# Reading a nanobody interface with a methyltransferase

Target, an archaeal trans-aconitate 2-methyltransferase: MINTNDLTSDYIRDLNPKEVLDLGCGKGRISLMFLKKGSNVVGVDKKTNEICQKNFKFINSDILDFKIDKKYDLIIASLVLHFLEKSDAIRIIRDIKENTSENGYNLLLCLSKKDDFYKKGNFYPDLDEVKKIYSDWKIVKSTQDFTPIEEHGGLKPHRHNIVFVLAKK

Starting nanobody: EVQLVESGGGLVQPGGSLRLSCTASGMGSGMVMMGWYRQAPGNQRELAATITSGGSTYYADSVKGRFTISRDKNTVYLQMNSLKPEDTAVYYCHLYVMRSFGDESEYWGQGTQVTVSS

Predicted complex (target, then binder):
């Protein structure tokens, strides 16, 4: 079983990227981790957040409509691609791979077909599928496991099956 | 606007059956979980059963084997068999919507009374 907060902390501890793109940044948990390290972060999300720092730029956009306009040292897609149809998610991954600087990284945190909220037709890859997409890169770290059974504010228990990949160009 | 329309409650004898339904509208896109919570007089509201958009189900131990939850699009059904007086409660339809991680909403129906009494 894996805790996603521990997973991201462990794997990004030694990363010191200058330019970071956080697709589907949400409230900016991962963006803030890199802002604290001194990175310049561009966060993209349909819903606004309240991060107000000089080195953070927020773009209020659907990630399907966002055009990547420069190279980044780290591009993150964490817990966002499962909302997309498979073909759209694959296009996004191709775009982020193309727009990653040489020796840069992609960090993907996905839900698999074993997830309690799996939706047929959307992007819910197994670990092997993500590793195949990144077969032309170096896989620095990868794992697939269940989260602990969770209850939130009186909600029933549920589990996610998480696929994590950190890949280097 | 999110709306939940519940039906199917009532008075039934011990050993009888009832079927609750709840239709959700206006929630837009997102990952959804629907289900039923119940609250007996003097007790805290407790989970009875849930079903996710992926079809995963969960039942409280007190109802397992007697209640069956199912889903057809935006309508959830609770088939309640072998009802006992202890099942007497107000049953609330519950909708949980995750539009993104960290962007979650929950919605409750008005409640429907189920009374198991001779």
């Amino acid at each position: 079983m894996i805790n996603t907060n521990d997973l991201t902390s462990d794997y990004i501890r030694d990363l010191n990227p200058k330019e970071v793109l956080d697709l589907g940044c949400g409230k900016g948990r991962i963006s803030l981790m890199f802002l604290k390290k001194g990175s310049n972060v561009v966060g993209v999300d349909k819903k606004t957040n309240e991060i107000c720092q000089k080195n953070f730029k927020f773009i209020n956009s659907d990630i399907l409509d966002f055009k990547i306009d420069k190279k980044y040292d780290l591009i993150i897609a964490s817990l966002v691609l499962h909302f997309l149809e498979k073909s759209d998610a694959i296009r996004i991954i191709r775009d982020i791979k193309e727009n990653t600087s040489e020796n840069g990284y992609n960090l993907l945190l996905c839900l698999s077909k074993k997830d309690d909220f799996y939706k047929k037709g959307n992007f819910y890859p197994d670990l092997d599928e993500v590793k195949k997409i990144y077969s032309d890169w170096k896989i620095v770290k990868s794992t697939q496991d269940f989260t602990p059974i969770e209850e939130h504010g009186g909600l029933k228990p549920h589990r996610h099956n998480i696929v994590f990949v950190l890949a280097k160009k | 606007e999110v709306q939940l329309v519940e039906s199917g409650g009532g008075l039934v004898q011990p050993g009888g059956s009832l079927r609750l339904s709840c239709t959700a509208s206006g929630m837009g896109s997102g990952m959804v979980m629907m289900g039923w919570y119940r609250q007996a007089p003097g007790n805290q509201r407790e989970l009875a059963a849930t079903i996710t958009s992926g079809g995963s189900t969960y039942y409280a131990d007190s109802v397992k084997g007697r209640f069956t939850i199912s889903r057809d699009k935006n309508t959830v059904y609770l088939q309640m068999n072998s009802l006992k007086p202890e099942d007497t409660a107000v049953y609330y339809c519950h909708l949980y919507v995750m539009r993104s991680f960290g962007d979650e909403s929950e919605y409750w129906g008005q409640g429907t009374q189920v009374t198991v009494s001779s």

Numbering runs sequentially along each chain rather than following an antibody scheme. The site consists mostly of target loops. The nanobody's CDR2 meets Asp116 and Phe117, its framework lies against the loop around Lys156, and its CDR3 reaches Lys47 and Leu79. All structures and binding effects here are computed, and however plausible, none is measured.

Each mutant is built on and compared with the template, meaning the best design so far.

## CDR2 and the Asp116 loop

What does T52R do to the nanobody?

Prediction: Binding is reduced. Thr52 hydrogen-bonds to the backbone of the target's Asp116 and rests against Phe117, whereas the arginine mutant has no reliable docked position. A long, charged side chain probably cannot reproduce this close fit.

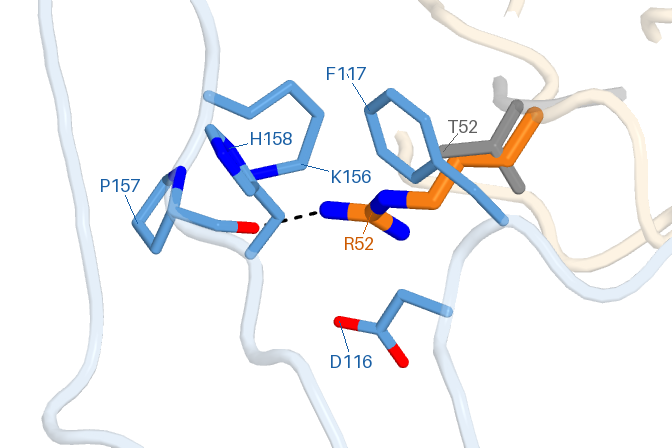
T52R near target Asp116, Phe117 and Lys156, with the old side chain gray, the new one orange and target residues blue. Throughout, dashed lines are the polar contacts of just the one model drawn; the text goes by what most predictions agree on, which may be fewer bonds.

How does G54S, two positions along, compare with the template?

Prediction: It ranks worse. Gly54 only grazes target residues Asp116 to Tyr118, and with serine the model finds no dependable placement. Such light contacts explain little, but the CDR2 turn may need backbone angles that favor glycine.

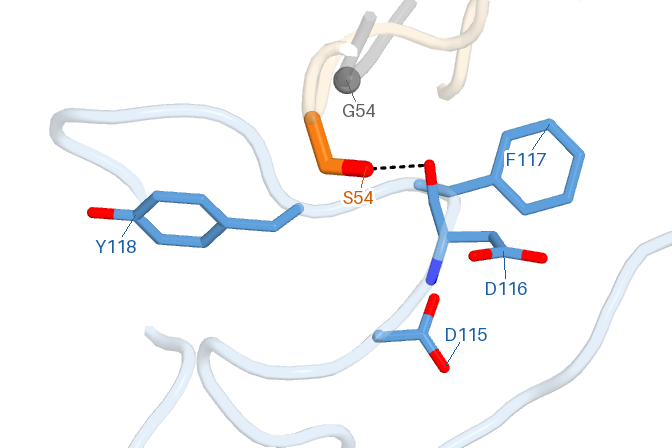
G54S beside target residues Asp115 to Tyr118.

What follows from S53I, between those positions?

Prediction: The substitution is expected to reduce affinity. Ser53 lies at the edge of the target's Phe117 and Tyr118, and the isoleucine mutant does not dock convincingly. Aromatic neighbors alone are evidently not enough to make a hydrophobic side chain useful.

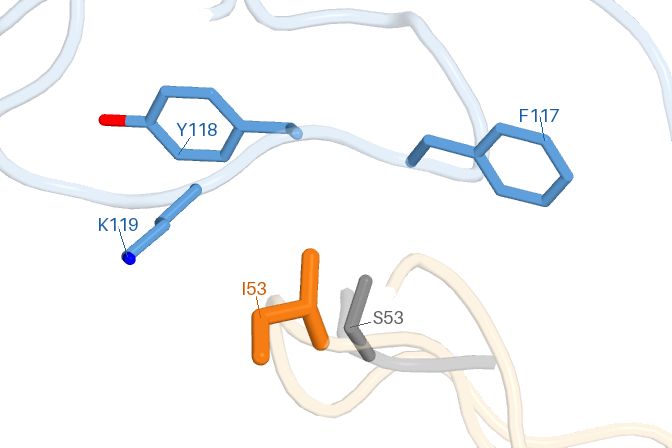
S53I with target Phe117, Tyr118 and Lys119.

## The CDR loops around Phe117

What happens when S29D and M31I in CDR1 are combined with G102S in CDR3?

Prediction: Binding is improved, and this mutant becomes the template. Position 29, previously without a steady partner, now brings a negative charge just within reach of the target's Lys119. Met31 lay against His82, Phe83, Leu111 and Phe117; the shorter Ile31 meets Phe83, Phe117 and Lys119. Gly102 only brushed Lys27, while Ser102 hydrogen-bonds to Asp45 and leans on Lys47.

The nanobody also shifts, so that its Ser53 forms hydrogen bonds with the backbone of the target's Asp116 loop. This comparison cannot assign the gain to any one substitution.

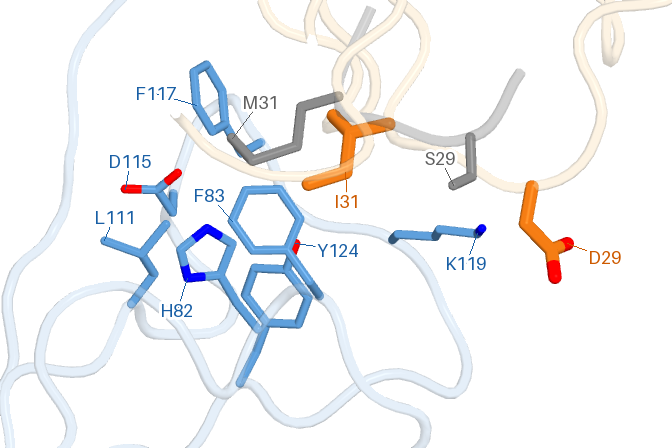
M31I and S29D near target Phe83, Phe117 and Lys119.

How does the new template respond to I31M, S53I and S56H together?

Prediction: It ranks far worse, with no trustworthy pose. The substitutions replace Ile31 at the target's Phe83 and Phe117, remove the Ser53 hydroxyl that bonds to the loop backbone, and take away the Ser56 hydroxyl that bonds to Asp116. Losing these polar anchors is a plausible cause, though the effects cannot be separated.

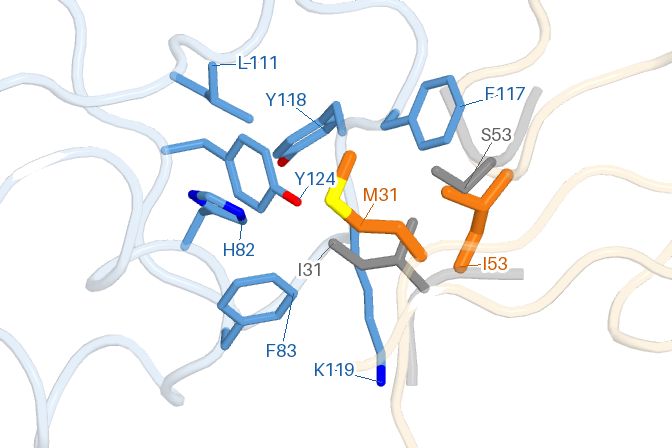
I31M and S53I among target Phe83, Phe117, Tyr118 and Lys119.

What is the effect of V32Y in CDR1?

Prediction: Binding is greatly reduced. Val32 has no persistent target contact in this template, so lost contacts do not explain why the mutant cannot be placed reliably. The larger ring may disturb the nanobody's own loops.

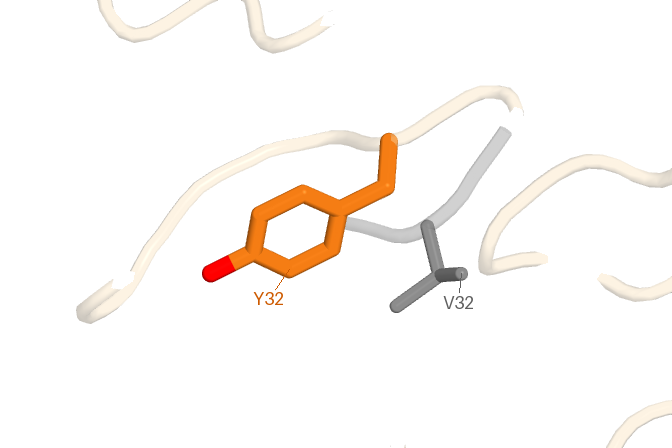
V32Y, with no target residue close enough to be drawn.

## CDR2 between two target loops

How does Y58L affect the complex?

Prediction: It is predicted to destabilize the complex. Tyr58 hydrogen-bonds to the target's Asp116 and lies against Ile149, Pro157 and His158, bridging two loops. Leucine keeps only Pro157. The pose shifts, and the backbone bond between the nanobody's Ser53 and Asp116 disappears. The bridge seems to need tyrosine's broad ring and terminal hydroxyl.

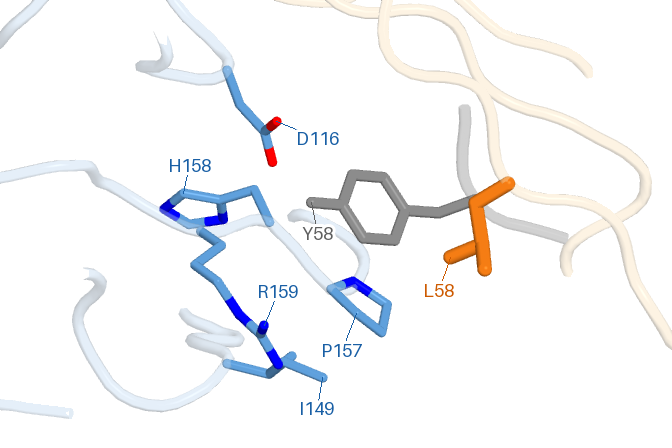
Y58L with target Asp116, Ile149, Pro157 and His158.

What does S53A do?

Prediction: It is expected to reduce affinity sharply, and no credible pose remains. In the template, Ser53 hydrogen-bonds to the target backbone from Asp116 to Tyr118. Alanine removes only the hydroxyl and adds no bulk. Taken with S53I, this suggests that the hydroxyl itself matters.

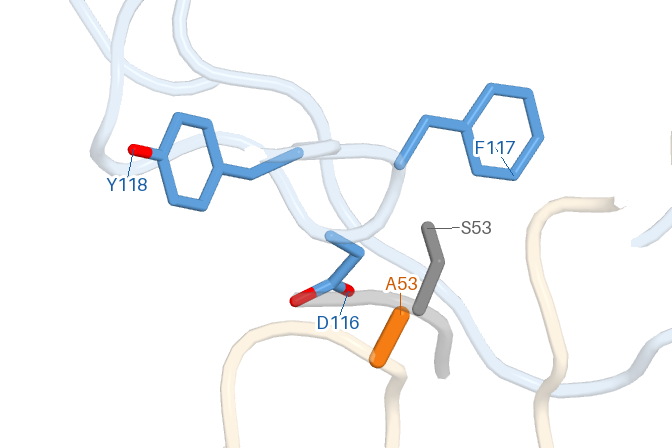
S53A beside target Asp116, Phe117 and Tyr118.

## CDR3 and the CDR2 contacts

Where does a mutant carrying G54K, S100M and D103N rank?

Prediction: It ranks far worse and has no well-defined docking. Gly54 now makes backbone hydrogen bonds with the target's Asp116 and Tyr118, whereas Ser100 only skims Phe83 and Asp103 has no lasting partner. The earlier G54S result makes the lost glycine a suspect, but the CDR3 substitutions may also contribute.

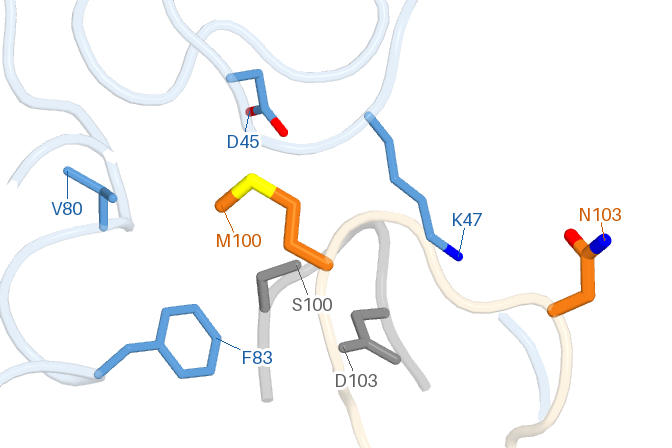
S100M and D103N laid onto the template's pose, near target Asp45, Lys47, Val80 and Phe83.

What comes of R99P in CDR3?

Prediction: Binding is strongly reduced, and the pose becomes uncertain. Arg99 scarcely reaches the target's Phe83, so that contact is an unlikely explanation. Proline restricts the backbone and removes an amide hydrogen, which could reshape CDR3.

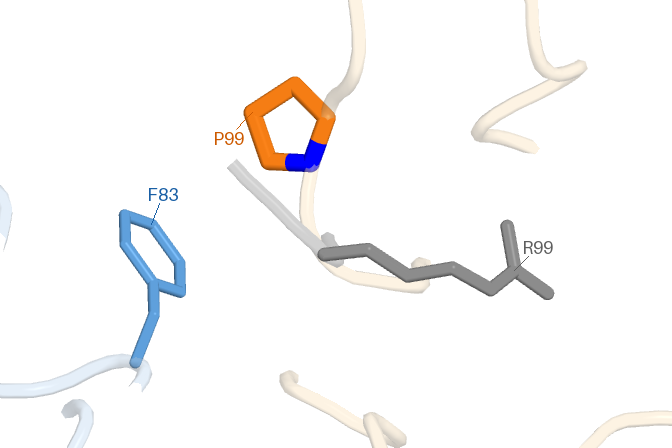
R99P laid onto the template's pose, beside target Phe83.

What happens when S102G restores the original glycine?

Prediction: Binding is essentially unchanged, and the template keeps Ser102. Glycine gives up the hydrogen bond to the target's Asp45 and only brushes Lys47. As the pose shifts, the nanobody's Val32 replaces Ile31 against Phe117. Ser102 therefore appears unnecessary for the earlier gain, and a modelled hydrogen bond need not bring a net benefit.

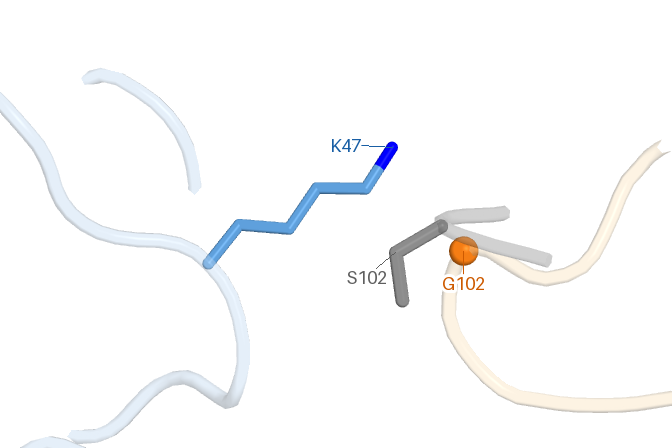
S102G near target Lys47, with the template laid onto the mutant's pose.

How does Y58K fare, placing a positive charge near the target's Asp116?

Prediction: It ranks far worse, without a convincing pose. Lysine could in principle pair with aspartate, but it lacks the flat surface that Tyr58 presents to Ile149, Pro157 and His158. Leucine and lysine both point to a need for the tyrosine ring.

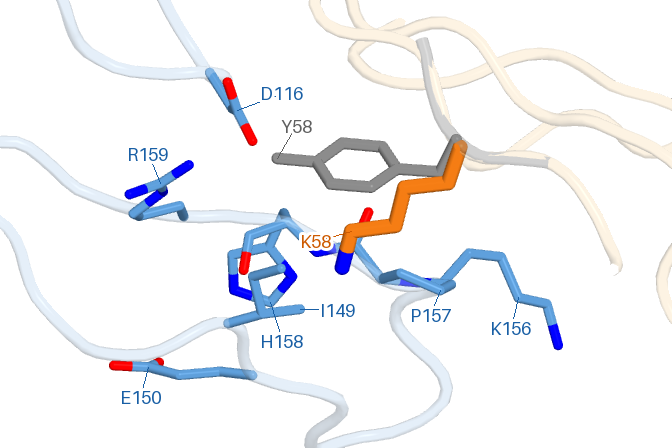
Y58K laid onto the template's pose, near target Asp116, Ile149, Pro157 and His158.

## CDR3 around Phe83

What is the consequence of M98F?

Prediction: It is predicted to destabilize the complex severely. Met98 fits among the target's Phe83, Phe117 and Leu155, but the phenylalanine mutant has no reliable placement. Although the surroundings are hydrophobic, they may accommodate a slender, flexible chain more easily than a rigid ring.

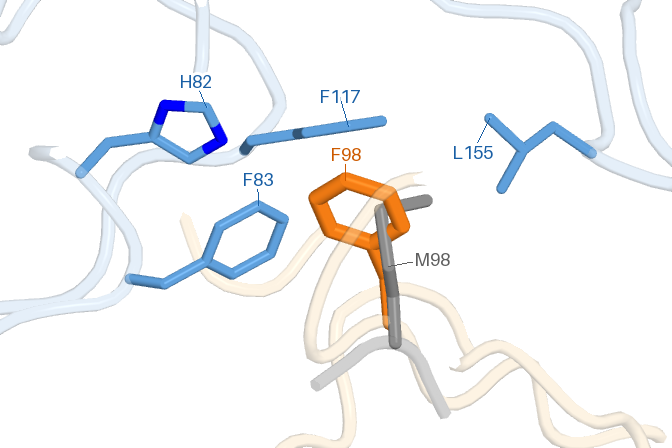
M98F laid onto the template's pose, among target Phe83, Phe117 and Leu155.

How does F101R change the interaction?

Prediction: It is expected to enhance affinity, and the mutant becomes the template. Phe101 rests on the target's Leu79 and Phe83. Arginine instead hydrogen-bonds to the backbone of Gly24, plausibly because it has both the length and the donor groups to reach an exposed carbonyl. Elsewhere, the nanobody's Val32 takes over from Ile31 at Phe117, and Met33 gains contact with Lys156.

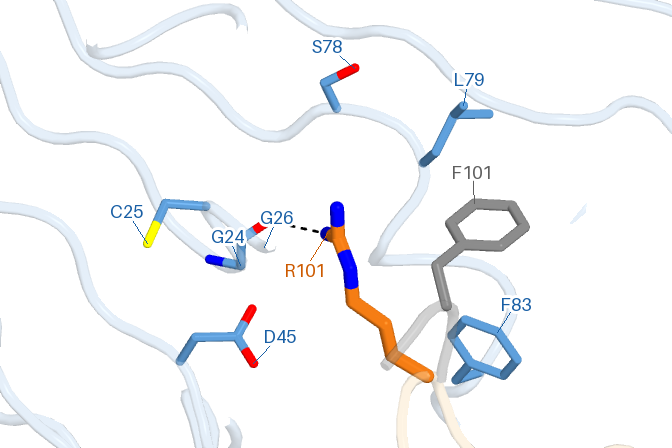
F101R near target Gly24, Asp45, Ser78, Leu79 and Phe83.

With Arg101 in place, what does M98Q do?

Prediction: Binding is improved, so Gln98 joins the template. Both methionine and glutamine lie against the target's Phe83. The differences appear elsewhere: the nanobody's Tyr37 gains a hydrogen bond to the backbone of Leu155, and its Tyr96 moves from Leu155 to Phe117. The contacts at position 98 do not explain the gain, although glutamine keeps the slender shape that phenylalanine lacks.

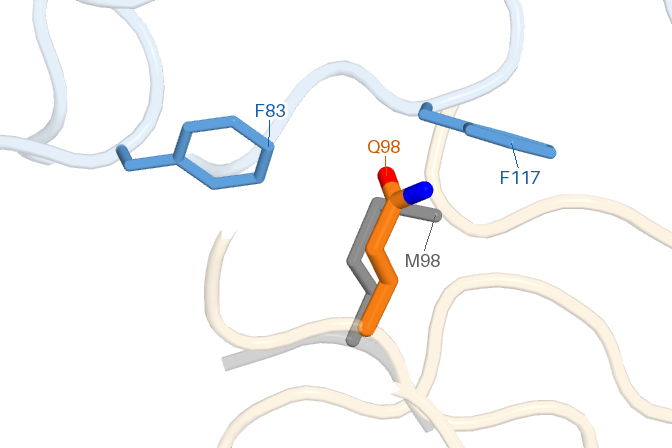
M98Q beside target Phe83 and Phe117.

## CDR1 against Phe117

Now that Val32 touches the target's Phe117, what is the effect of V32Y?

Prediction: The mutant ranks far worse. Tyrosine makes only glancing contact with Phe117, although the nanobody's Ile31 returns to it. In CDR2, Ser53 loses its hydrogen bond to the Tyr118 backbone, and Tyr58 loses its bond to Asp116. Bulk at position 32 may disturb the neighboring loop, consistent with the earlier V32Y result.

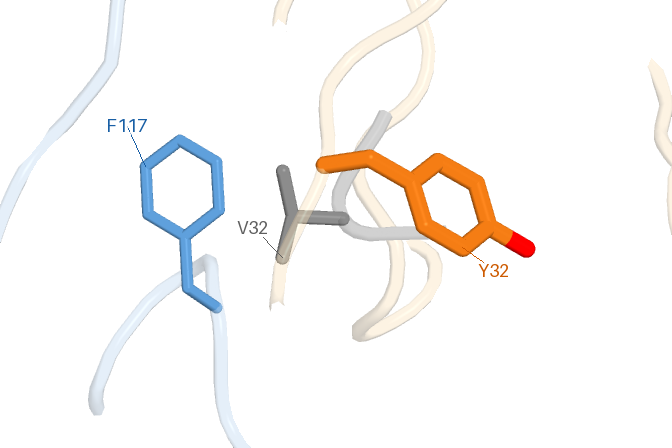
V32Y next to target Phe117.

What results from combining V32Y, S53I and R99Y?

Prediction: Binding is reduced, and the template stands. Tyr32 again only grazes the target's Phe117, and Tyr99, like the arginine it replaces, hardly meets Phe83. Ile53 trades serine's hydrogen bonds for packing against Phe117 and Lys119. In the framework, Tyr37 loses Leu155 and Leu47 loses Pro157. The setback is smaller than with V32Y alone, but neither added substitution can be credited separately.

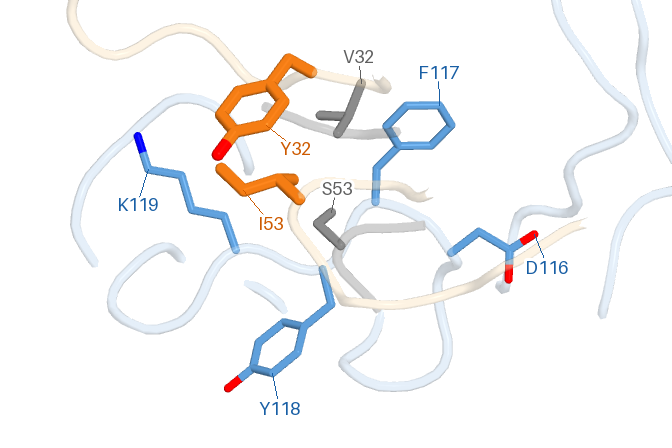
S53I and V32Y near target residues Asp116 to Lys119.

## The interface as a whole

The best design carries S29D, M31I, M98Q, F101R and G102S. It ranks far better than the starting nanobody, and its interface is modelled with confidence.

Final nanobody: EVQLVESGGGLVQPGGSLRLSCTASGMGDGIVMMGWYRQAPGNQRELAATITSGGSTYYADSVKGRFTISRDKNTVYLQMNSLKPEDTAVYYCHLYVQRSRSDESEYWGQGTQVTVSS

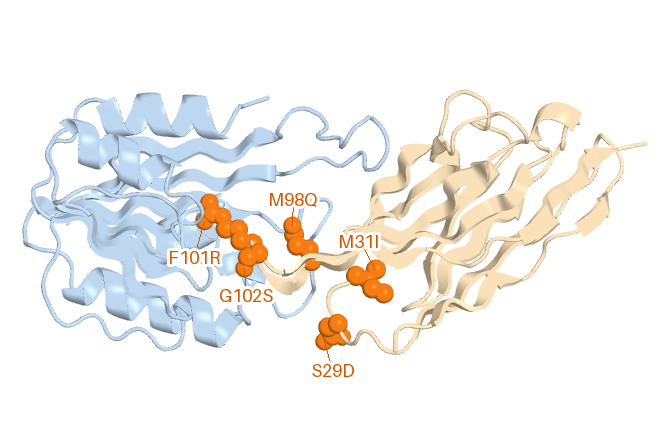
The final complex, with the target pale blue, the nanobody pale orange and side chains that differ from the start shown as orange spheres.

The predictions favor a compact, polar CDR2 against the target's Asp116 to Tyr118 loop. Thr52, Ser53 and Ser56 supply hydroxyls, Gly54 bonds through its backbone, and Tyr58 bridges from Asp116 to Ile149, Pro157 and His158. The nanobody's Val32, Met33 and Tyr96 cover Phe117, while framework Tyr37 and Leu47 meet Leu155 and Pro157.

In CDR3, they favor a slender glutamine at position 98 against the target's Phe83, and an arginine at 101 that bonds to the backbone of Gly24 and Ser78. Position 102 accepts serine or glycine. The nanobody's Asp29 and Glu106 form salt bridges with Lys119 and Lys156, though neither is tested alone.

The substitutions to avoid, on these predictions, are those that remove the hydroxyls at 52 and 53, replace Gly54 or Tyr58, put proline at 99, or add an aromatic ring at 32 or 98.